# Side-chain preferences of a minibinder against a bacterial SRPBCC family protein

The binder covers a patch of β-strands and adjoining loops on a bacterial SRPBCC family protein, a surface where hydrophobic side chains lie among polar and charged ones. The effects described here, structures and outcomes alike, are computed predictions that no experiment has tested.

Target sequence: MAKSYYSTVFEQSAEQVWAVIRDFNSYPVWFEGVSESHIKDGKAGDAVGAIRDVRLGETDVHHIQRLLAHSDIERAYTYEFCEPFPYPTRNCQMTLCVTPIIDGKRAFVEWWVTFDCEPAEYEHWTHYFAHNVYAKGLESLRSYLESKYPSEQK

Starting minibinder, 93 residues: VSAALLRLAQLAGRRAARLAREEKGIEDAFFGPPAAIAEKPDGKLRVWNENEKSKATYVTELEQVSDTEYHLTAFDPDGNELATGTVDADDDD

Structure prediction before any mutation:
């Protein structure tokens, strides 16, 4: 069992950040490099069991993902990969979580995955998820949020 | 944020830096003042420290175990656990 983790602070409030990311279908709005997302069978983006089909760029690459848990009170959701798996990893559970900073103005955002893979590959996948996926995704979210809710510190 | 919480975060950063040095040989972990403190819904605190030169960011998680004592878990910028220990809010700098 390995864990890959990334966190950062946003100049917008937890409510502002969560309002954008709480919808499981919202990647095309804020995640640069995701061109499309479609939830199967008309399920809502906060419905546990929803399955999203996420298209990367203008390619034929799709990631199929299932929502496992969703909480507006905790400002968090957890999801998994469905077949076909995009990486040689198993039992992936990914979580996004938003926590208000004590100053009442900013938000602390965490994104992580727990997973299994070949032991020789643990360091590679740990680094890949944190840097190539989560850090890039959250920097893309930062750009979107700054355009939508400009901070006074610009 | 209260002066008491800021003092606790500063103590936590220094304790975590000592533990990272002693257990992992990392000399400059947690260098710099706390940049942010977040309270989780379960009552645990996370303290964010950014090194002003390298821009590396380290995280400390604190769980209160008594009126003044906290269990401390320190993480590197990639989210790997570096060390665990305790910090007492009444300790001197």
């Amino acid at each position: 069992m390995a864990k890959s983790y990334y966190s950062t602070v946003f100049e917008q409030s937890a409510e502002q950040v969560w309002a954008v990311i709480r919808d499981f279908n919202s990647y095309p709005v804020w995640f640069e490099g995701v061109s499309e997302s479609h939830i199967k069978d008309g399920k809502a983006g906060d419905a546990v069991g929803a399955i999203r089909d996420v298209r990367l760029g203008e390619t034929d690459v799709h990631h199929i993902q299932r929502l496992l848990a969703h909480s507006d009170i905790e400002r968090a959701y957890t999801y998994e990969f469905c077949e076909p798996f995009p990486y040689p990893t198993r039992n992936c559970q990914m979580t996004l979580c938003v926590t208000p900073i004590i100053d009442g103005k900013r938000a602390f955002v965490e994104w992580w995955v727990t997973f299994d893979c070949e032991p020789a590959e643990y360091e590679h996948w740990t680094h890949y998820f944190a840097h190539n996926v989560y850090a890039k995704g959250l920097e893309s979210l930062r750009s979107y949020l700054e355009s939508k809710y400009p901070s006074e510190q610009k | 944020v209260s002066a008491a919480l800021l003092r606790l975060a500063q103590l936590a950063g220094r304790r975590a830096a000592r533990l990272a040095r002693e257990e992992k040989g990392i000399e400059d972990a947690f260098f710099g003042p706390p940049a942010a403190i977040a309270e989780k819904p379960d009552g645990k605190l996370r303290v964010w420290n950014e090194n002003e030169k390298s821009k590396a960011t380290y995280v400390t998680e604190l769980e209160q175990v008594s009126d003044t004592e906290y269990h401390l878990t320190a993480f590197d910028p990639d989210g790997n656990e570096l060390a665990t220990g305790t910090v007492d809010a009444d300790d001197d700098d």

Each variant applies its edits to the baseline, meaning the best design so far, which is initially the starting minibinder. Edited residues always belong to the binder.

## 1. I37→Y and R46→E

In binder strand 1, I37 rests against target I102 and shares a backbone hydrogen bond with it. In strand 2, R46 lies on target F108 and forms a salt bridge with target E110. The variant is predicted to be a worse binder than the baseline. It has no reliable bound pose, but glutamate would plausibly repel E110, and the bulkier tyrosine may add to the cost.

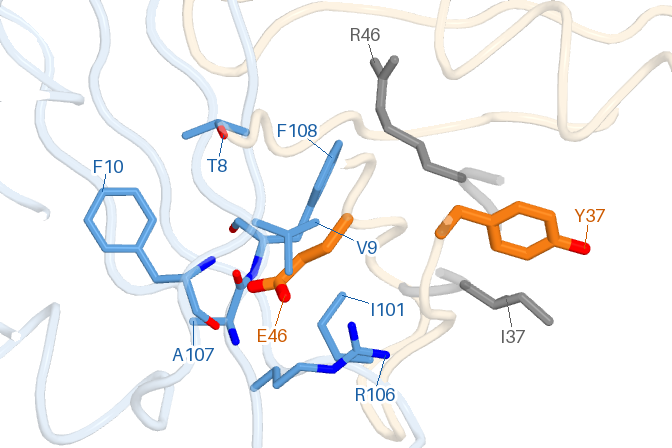
I37→Y and R46→E laid onto the baseline pose near target V9, I101 and F108, with old side chains gray, new ones orange and target residues blue. The close-ups each come from a single predicted structure, whose polar contacts are dashed; only those that persist from model to model count as bonds in the text.

## 2. E39→F and D78→Q

E39, in strand 1, grazes target T99, P100 and I102, while the loop residue D78 leans on target H131 and hydrogen-bonds to it. Carrying these edits, the binder is expected to attach less firmly. Its placement becomes uncertain, and the loss cannot be assigned to either of the acidic residues removed.

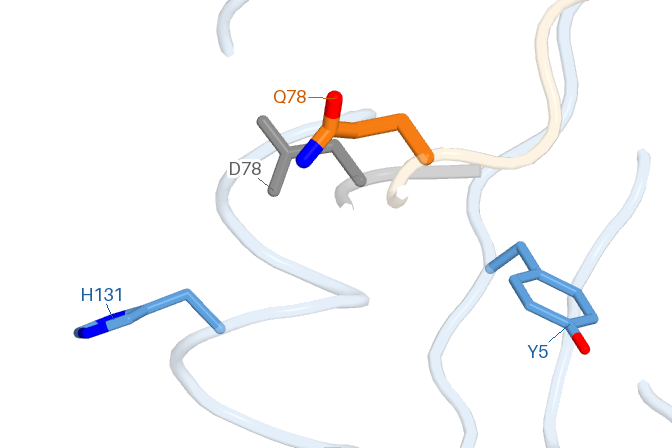
D78→Q with target Y5 and H131.

## 3. A36→I and W48→F

A36, in strand 1, lightly touches target V9, I101 and R106, and W48, in strand 2, covers target T8, V9 and F108. By the model's reckoning, this variant is a weaker binder than the baseline. No dependable complex emerges. Branched isoleucine may crowd the strand, or phenylalanine may fit poorly in place of tryptophan.

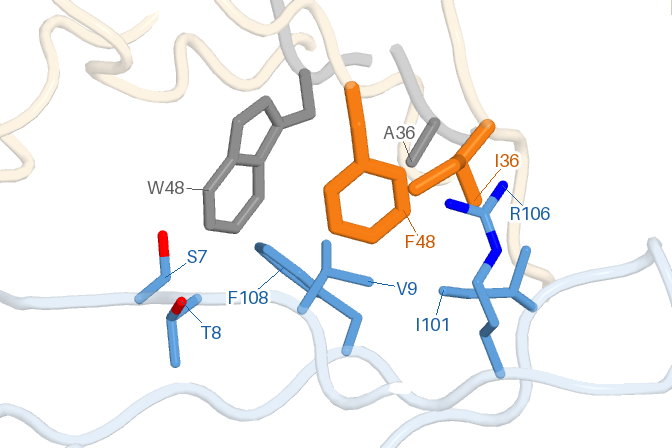
A36→I and W48→F with target T8, V9, I101, R106 and F108.

## 4. A38→I and E39→Y

Both edits enlarge residues of strand 1, where A38 sits against target T99 and F108, and E39 skims target T99, P100 and I102. Relative to the baseline, predicted binding deteriorates. The new contacts are unresolved, though a space that suits alanine's methyl group may be too shallow for isoleucine.

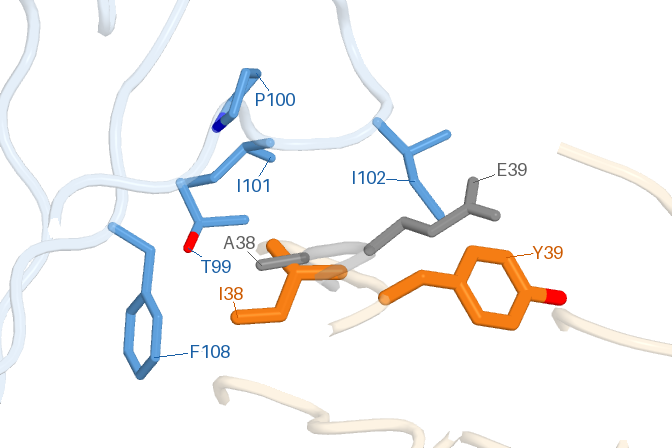
A38→I and E39→Y with target T99, P100, I102 and F108.

## 5. A38→S and E39→D

Here A38 gains a hydroxyl beside target T99 and F108, and E39, near target P100, is shortened but keeps its charge. The variant is modelled as a poorer binder than the baseline. Even these conservative edits leave the pose undefined, perhaps because serine and aspartate are poorly suited to a closely packed strand.

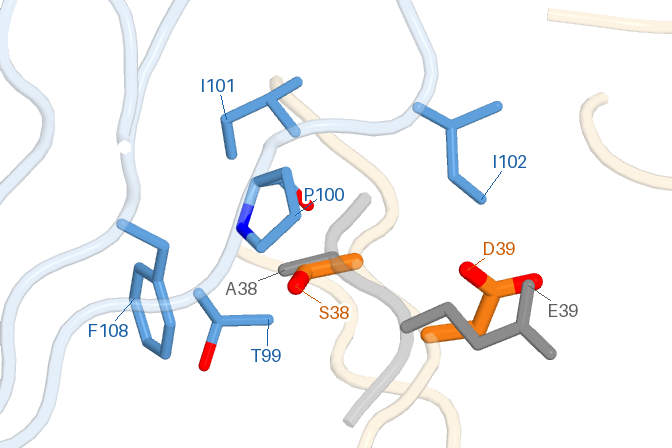
A38→S and E39→D laid onto the baseline pose near target T99, P100 and F108.

## 6. K40→L and L45→V

K40, in strand 1, forms a salt bridge with target E110, whereas L45, in strand 2, has no lasting contact with the target. With these edits, the binder is predicted to hold less firmly. It cannot be placed with confidence. Loss of the charge pair is a likely cause, although valine could also disturb the binder's own packing.

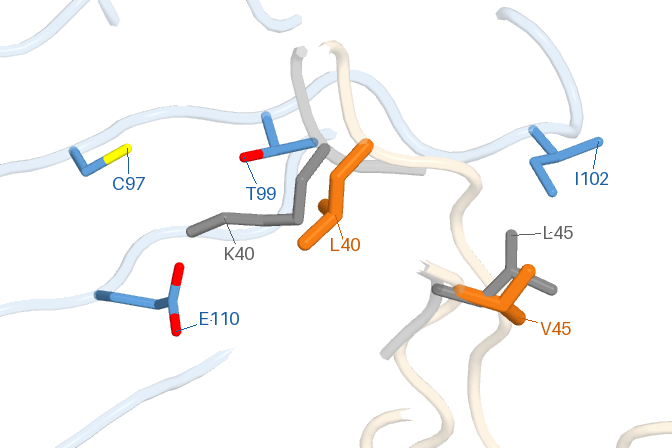
K40→L and L45→V laid onto the baseline pose near target C97, T99 and E110.

## 7. K40→E and D78→A

These edits reverse the charge of K40, the partner of target E110, and trim away the group through which D78 bonds to target H131. The model rates the variant a weaker binder than the baseline. No trustworthy pose results, but repulsion from E110 is a reasonable inference.

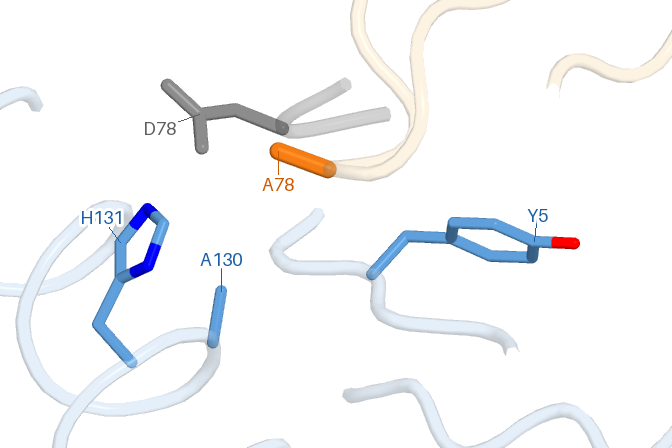
D78→A with target Y5, A130 and H131.

## 8. L5→E and P77→K

L5, in helix 1, just reaches target I102, and the loop residue P77 brushes target Y5. Predicted binding persists essentially unchanged, and the baseline is kept.

The binder shifts, with E5 making no steady contact, while K77 lies against target Y6 and forms a backbone hydrogen bond with target S7. Unlike proline, lysine has a backbone NH available for such pairing. Binder K40 also gains a hydrogen bond to target T99, but binder R46 approaches the like charge of target K3, so gains and costs may cancel.

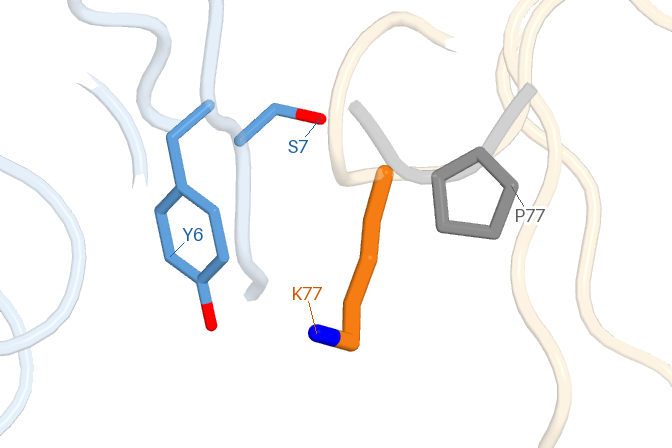
P77→K with target Y6 and S7.

## 9. A36→G and L45→G

Glycine replaces both A36, which grazes target V9, I101 and R106, and L45, which has no regular target partner. The variant is computed to be a worse binder than the baseline. Its bound position is unclear. Since little direct contact is removed, the likelier explanation is that flexible glycines destabilize strands 1 and 2.

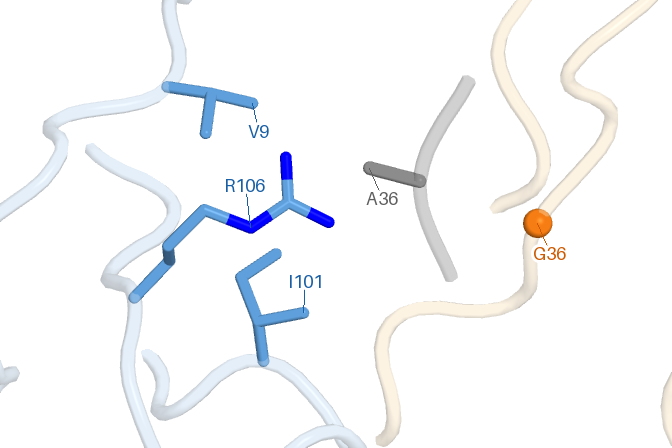
A36→G laid onto the baseline pose near target V9, I101 and R106.

## 10. K40→Y and W48→Y

Tyrosine replaces K40, which pairs with target E110, and W48, which lies over target T8, V9 and F108. Carrying both tyrosines, the binder is expected to attach less firmly. No convincing pose is found. Like the other variants lacking K40, this one gives up a positive charge near E110, though the ring at position 48 may share the blame.

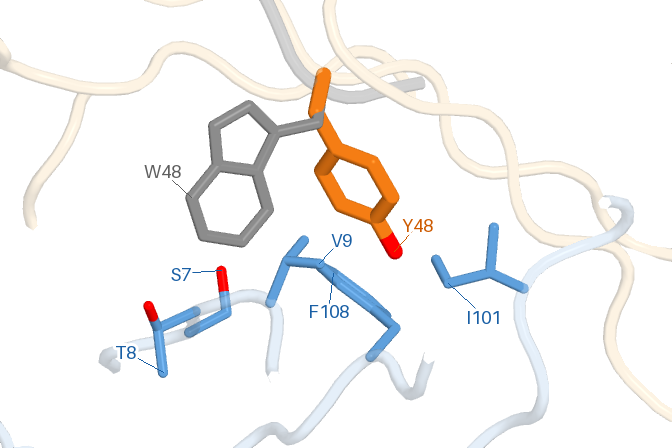
W48→Y laid onto the baseline pose near target T8, V9 and F108.

## 11. W48→G and D78→S

These edits remove the indole that covers target T8, V9 and F108, and shorten the loop side chain bonded to target H131. By the model's reckoning, the variant is a far stronger binder, and it becomes the baseline.

The new residues make only glancing contacts, G48 with target F108 and S78 with target K3, S4, Y5 and T126. The binder moves, however, so that its A38 meets target I101, its E39 forms a backbone hydrogen bond with target P100, and its P41 reaches target I73. The tryptophan, the tether to H131, or both may have kept strand 1 from seating fully.

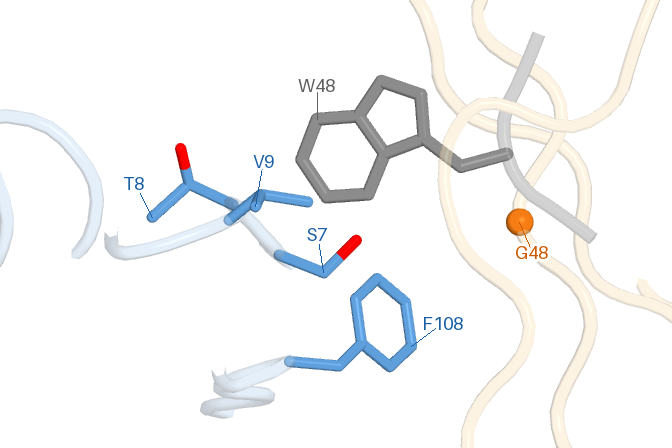
W48→G with target S7, T8, V9 and F108.

## 12. V1→F and E39→D

V1, at the binder's N-terminus, rests on target I102, and E39 now bonds through its backbone to target P100. Relative to the new baseline, predicted binding deteriorates sharply. The pose is no longer well defined. Aspartate, a poor strand former, may upset the backbone pairing, or phenylalanine may be too large beside I102.

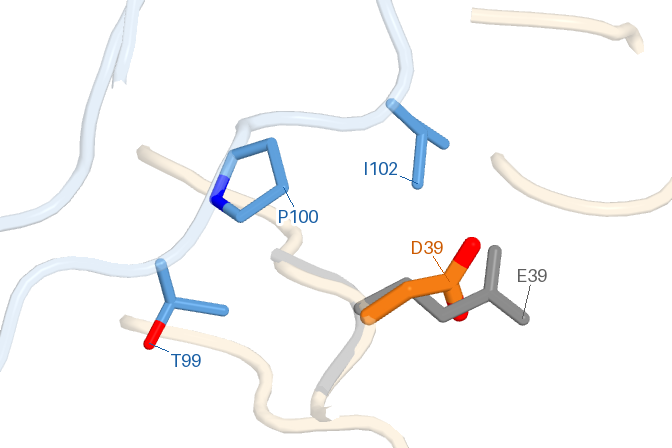
E39→D laid onto the baseline pose near target T99, P100 and I102.

## 13. R46→L and G79→Q

R46 lies on target F108 and pairs with target E110, while the loop residue G79 skims target K3 and Y5. The variant is predicted to be a far worse binder than the baseline. It lacks a reliable pose. Leucine cannot replace the salt bridge, which probably matters, and losing glycine could also strain the loop.

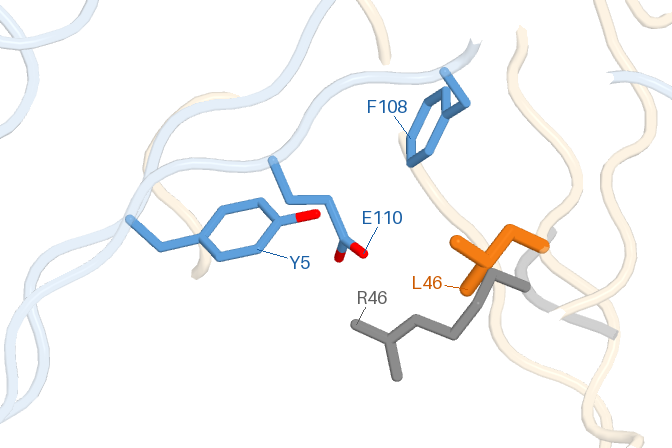
R46→L with target Y5, F108 and E110.

## 14. R46→Y and S78→V

An aromatic ring replaces R46 beside target F108 and E110, and valine replaces S78, which lightly touches target K3, S4, Y5 and T126. So edited, the binder is expected to attach far less firmly. Its contacts cannot be determined. Glutamate, leucine and tyrosine at position 46 all accompany losses, suggesting a need for positive charge, although none is tried alone.

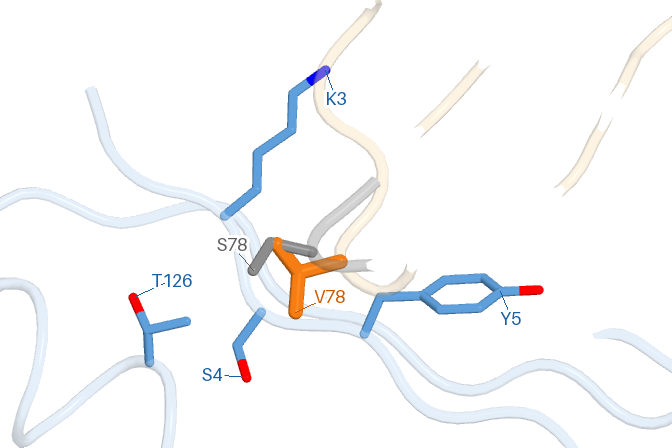
S78→V laid onto the baseline pose near target K3, S4, Y5 and T126.

## 15. G48→I and T57→L

G48 scarcely reaches target F108, and T57, in strand 3, brushes target S7. The model judges this variant a stronger binder than the baseline, and both edits are carried forward.

I48 now presses against target F108, and L57 against target T8. Binder A35 gains a hydrogen bond from its backbone to target R106, and binder K40 settles on target T99. In exchange, binder A36 and R46 lose their packing with F108, as does binder V59 with target Y5. Medium aliphatic side chains plausibly fill the space left by tryptophan without displacing strand 1, though their separate contributions are unknown.

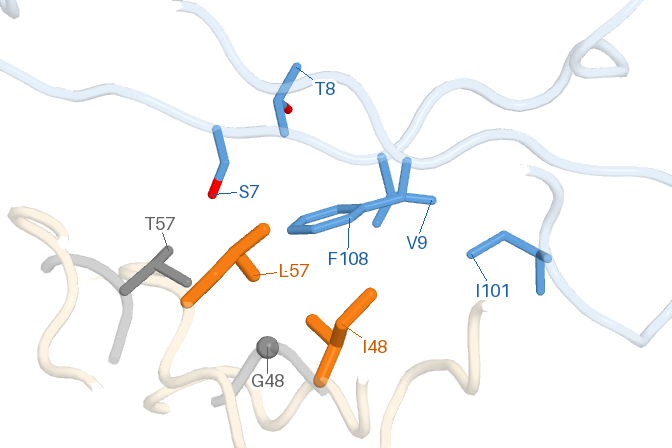
G48→I and T57→L with target S7, T8, V9 and F108.

## 16. E39→L and L57→F

In the baseline, E39 pairs through its backbone with target P100, and L57 sits on target T8. With these edits, predicted binding falls steeply. F57 spreads across target T8, V9 and F108, but L39 has no steady contact, binder A38 leaves target T99 and F108, and binder P41 leaves target I73. The ring may wedge strand 1 away, or the edit within that strand may itself loosen it.

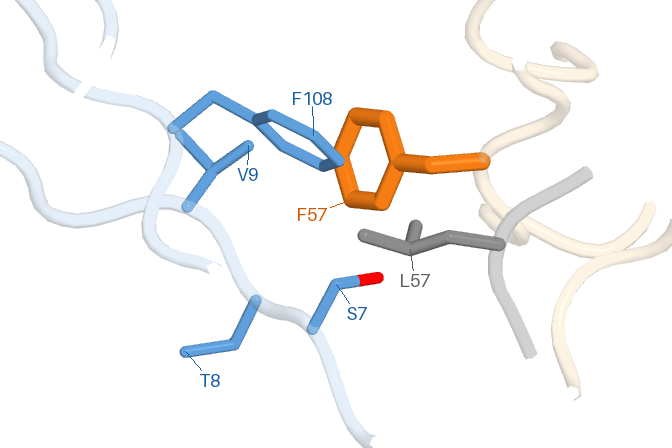
L57→F with target S7, T8, V9 and F108.

## 17. E39→D and P77→R

E39, the backbone partner of target P100, is shortened, and arginine replaces P77, which grazes target Y5. The variant is modelled as a far worse binder than the baseline.

R77 rests on target Y6, hydrogen-bonds to it, and pairs with the backbone of target S7. Binder K40 gains a salt bridge with target E110, and binder F75 meets target Y5. However, D39 disengages, binder A38 loses target I101, and binder P41 loses target I73. Since lysine at position 77 makes similar contacts in variant 8 without a net penalty, E39→D is the likelier cause, though the baselines differ.

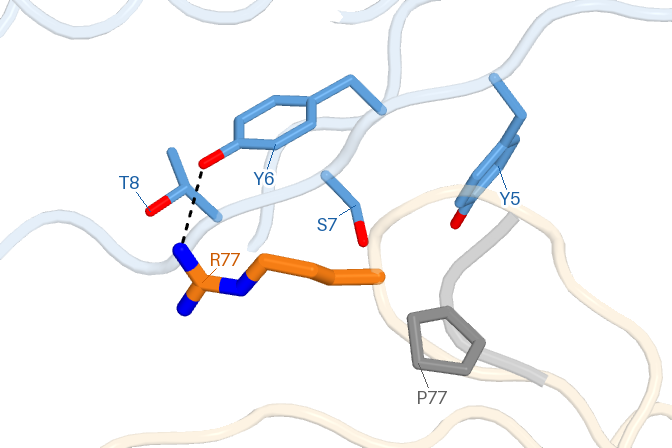
P77→R with target Y5, Y6, S7 and T8.

## 18. I37→M and L57→H

I37 holds target I102 by both packing and a backbone hydrogen bond, and L57 contacts target T8. Carrying these edits, the binder is predicted to attach far less firmly. M37 still touches I102 but loses the hydrogen bond, while H57 extends over target T8, V9 and F108. Binder A38, E39 and P41 part from target F108, P100 and I73, respectively. The resemblance to variant 16 suggests that a ring at position 57 unseats strand 1, although methionine may also support that strand less well than isoleucine.

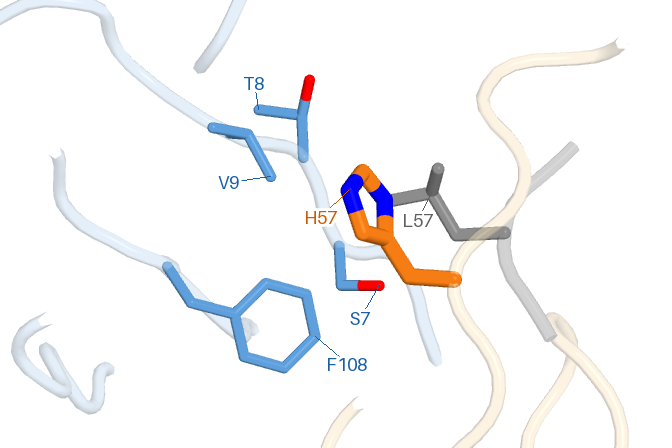
L57→H with target S7, T8, V9 and F108.

## The resulting design

The best design overall is variant 15, which differs from the start by W48→I, T57→L and D78→S. It is predicted to bind far better than the starting minibinder, and its interface is modelled with confidence.

Final sequence: VSAALLRLAQLAGRRAARLAREEKGIEDAFFGPPAAIAEKPDGKLRVINENEKSKALYVTELEQVSDTEYHLTAFDPSGNELATGTVDADDDD

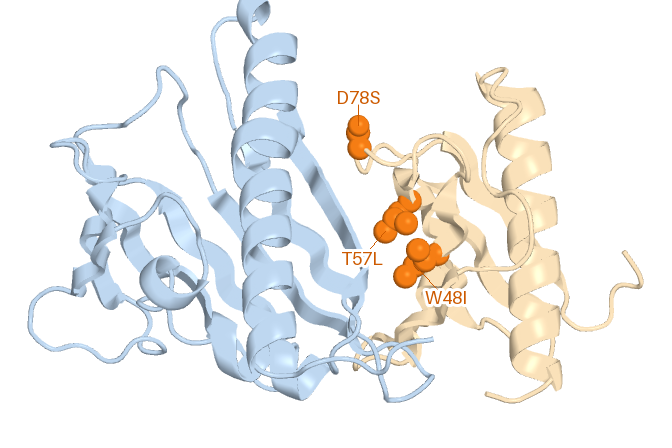
The whole final complex, with the target pale blue, the binder pale orange and side chains that differ from the start as orange spheres.

## What the target wants from a binder

Above all, the predictions favor close seating of binder strand 1, with backbone hydrogen bonds from A35, I37 and E39 to target R106, I102 and P100, respectively. Because edits always come in pairs, the preferences of single positions remain inferences. They point to alanine at 36 and 38, isoleucine at 37 and glutamate at 39, although a backbone bond does not explain why glutamate in particular is preferred. Around this strand, binder V1 and L5 supply hydrophobic contact with target I102, and binder P41 rests on target I73 and E74.

The predictions also favor arginine at binder position 46, paired with target E110, and lysine at 40, beside target T99. Medium aliphatic side chains suit binder positions 48 and 57, against target F108 and T8, and serine at 78 accompanies the better pose. They disfavor removing either positive charge, placing rings at 48 or 57, and enlarging or loosening strand 1. New contacts elsewhere do not appear to compensate when that strand lifts from the target.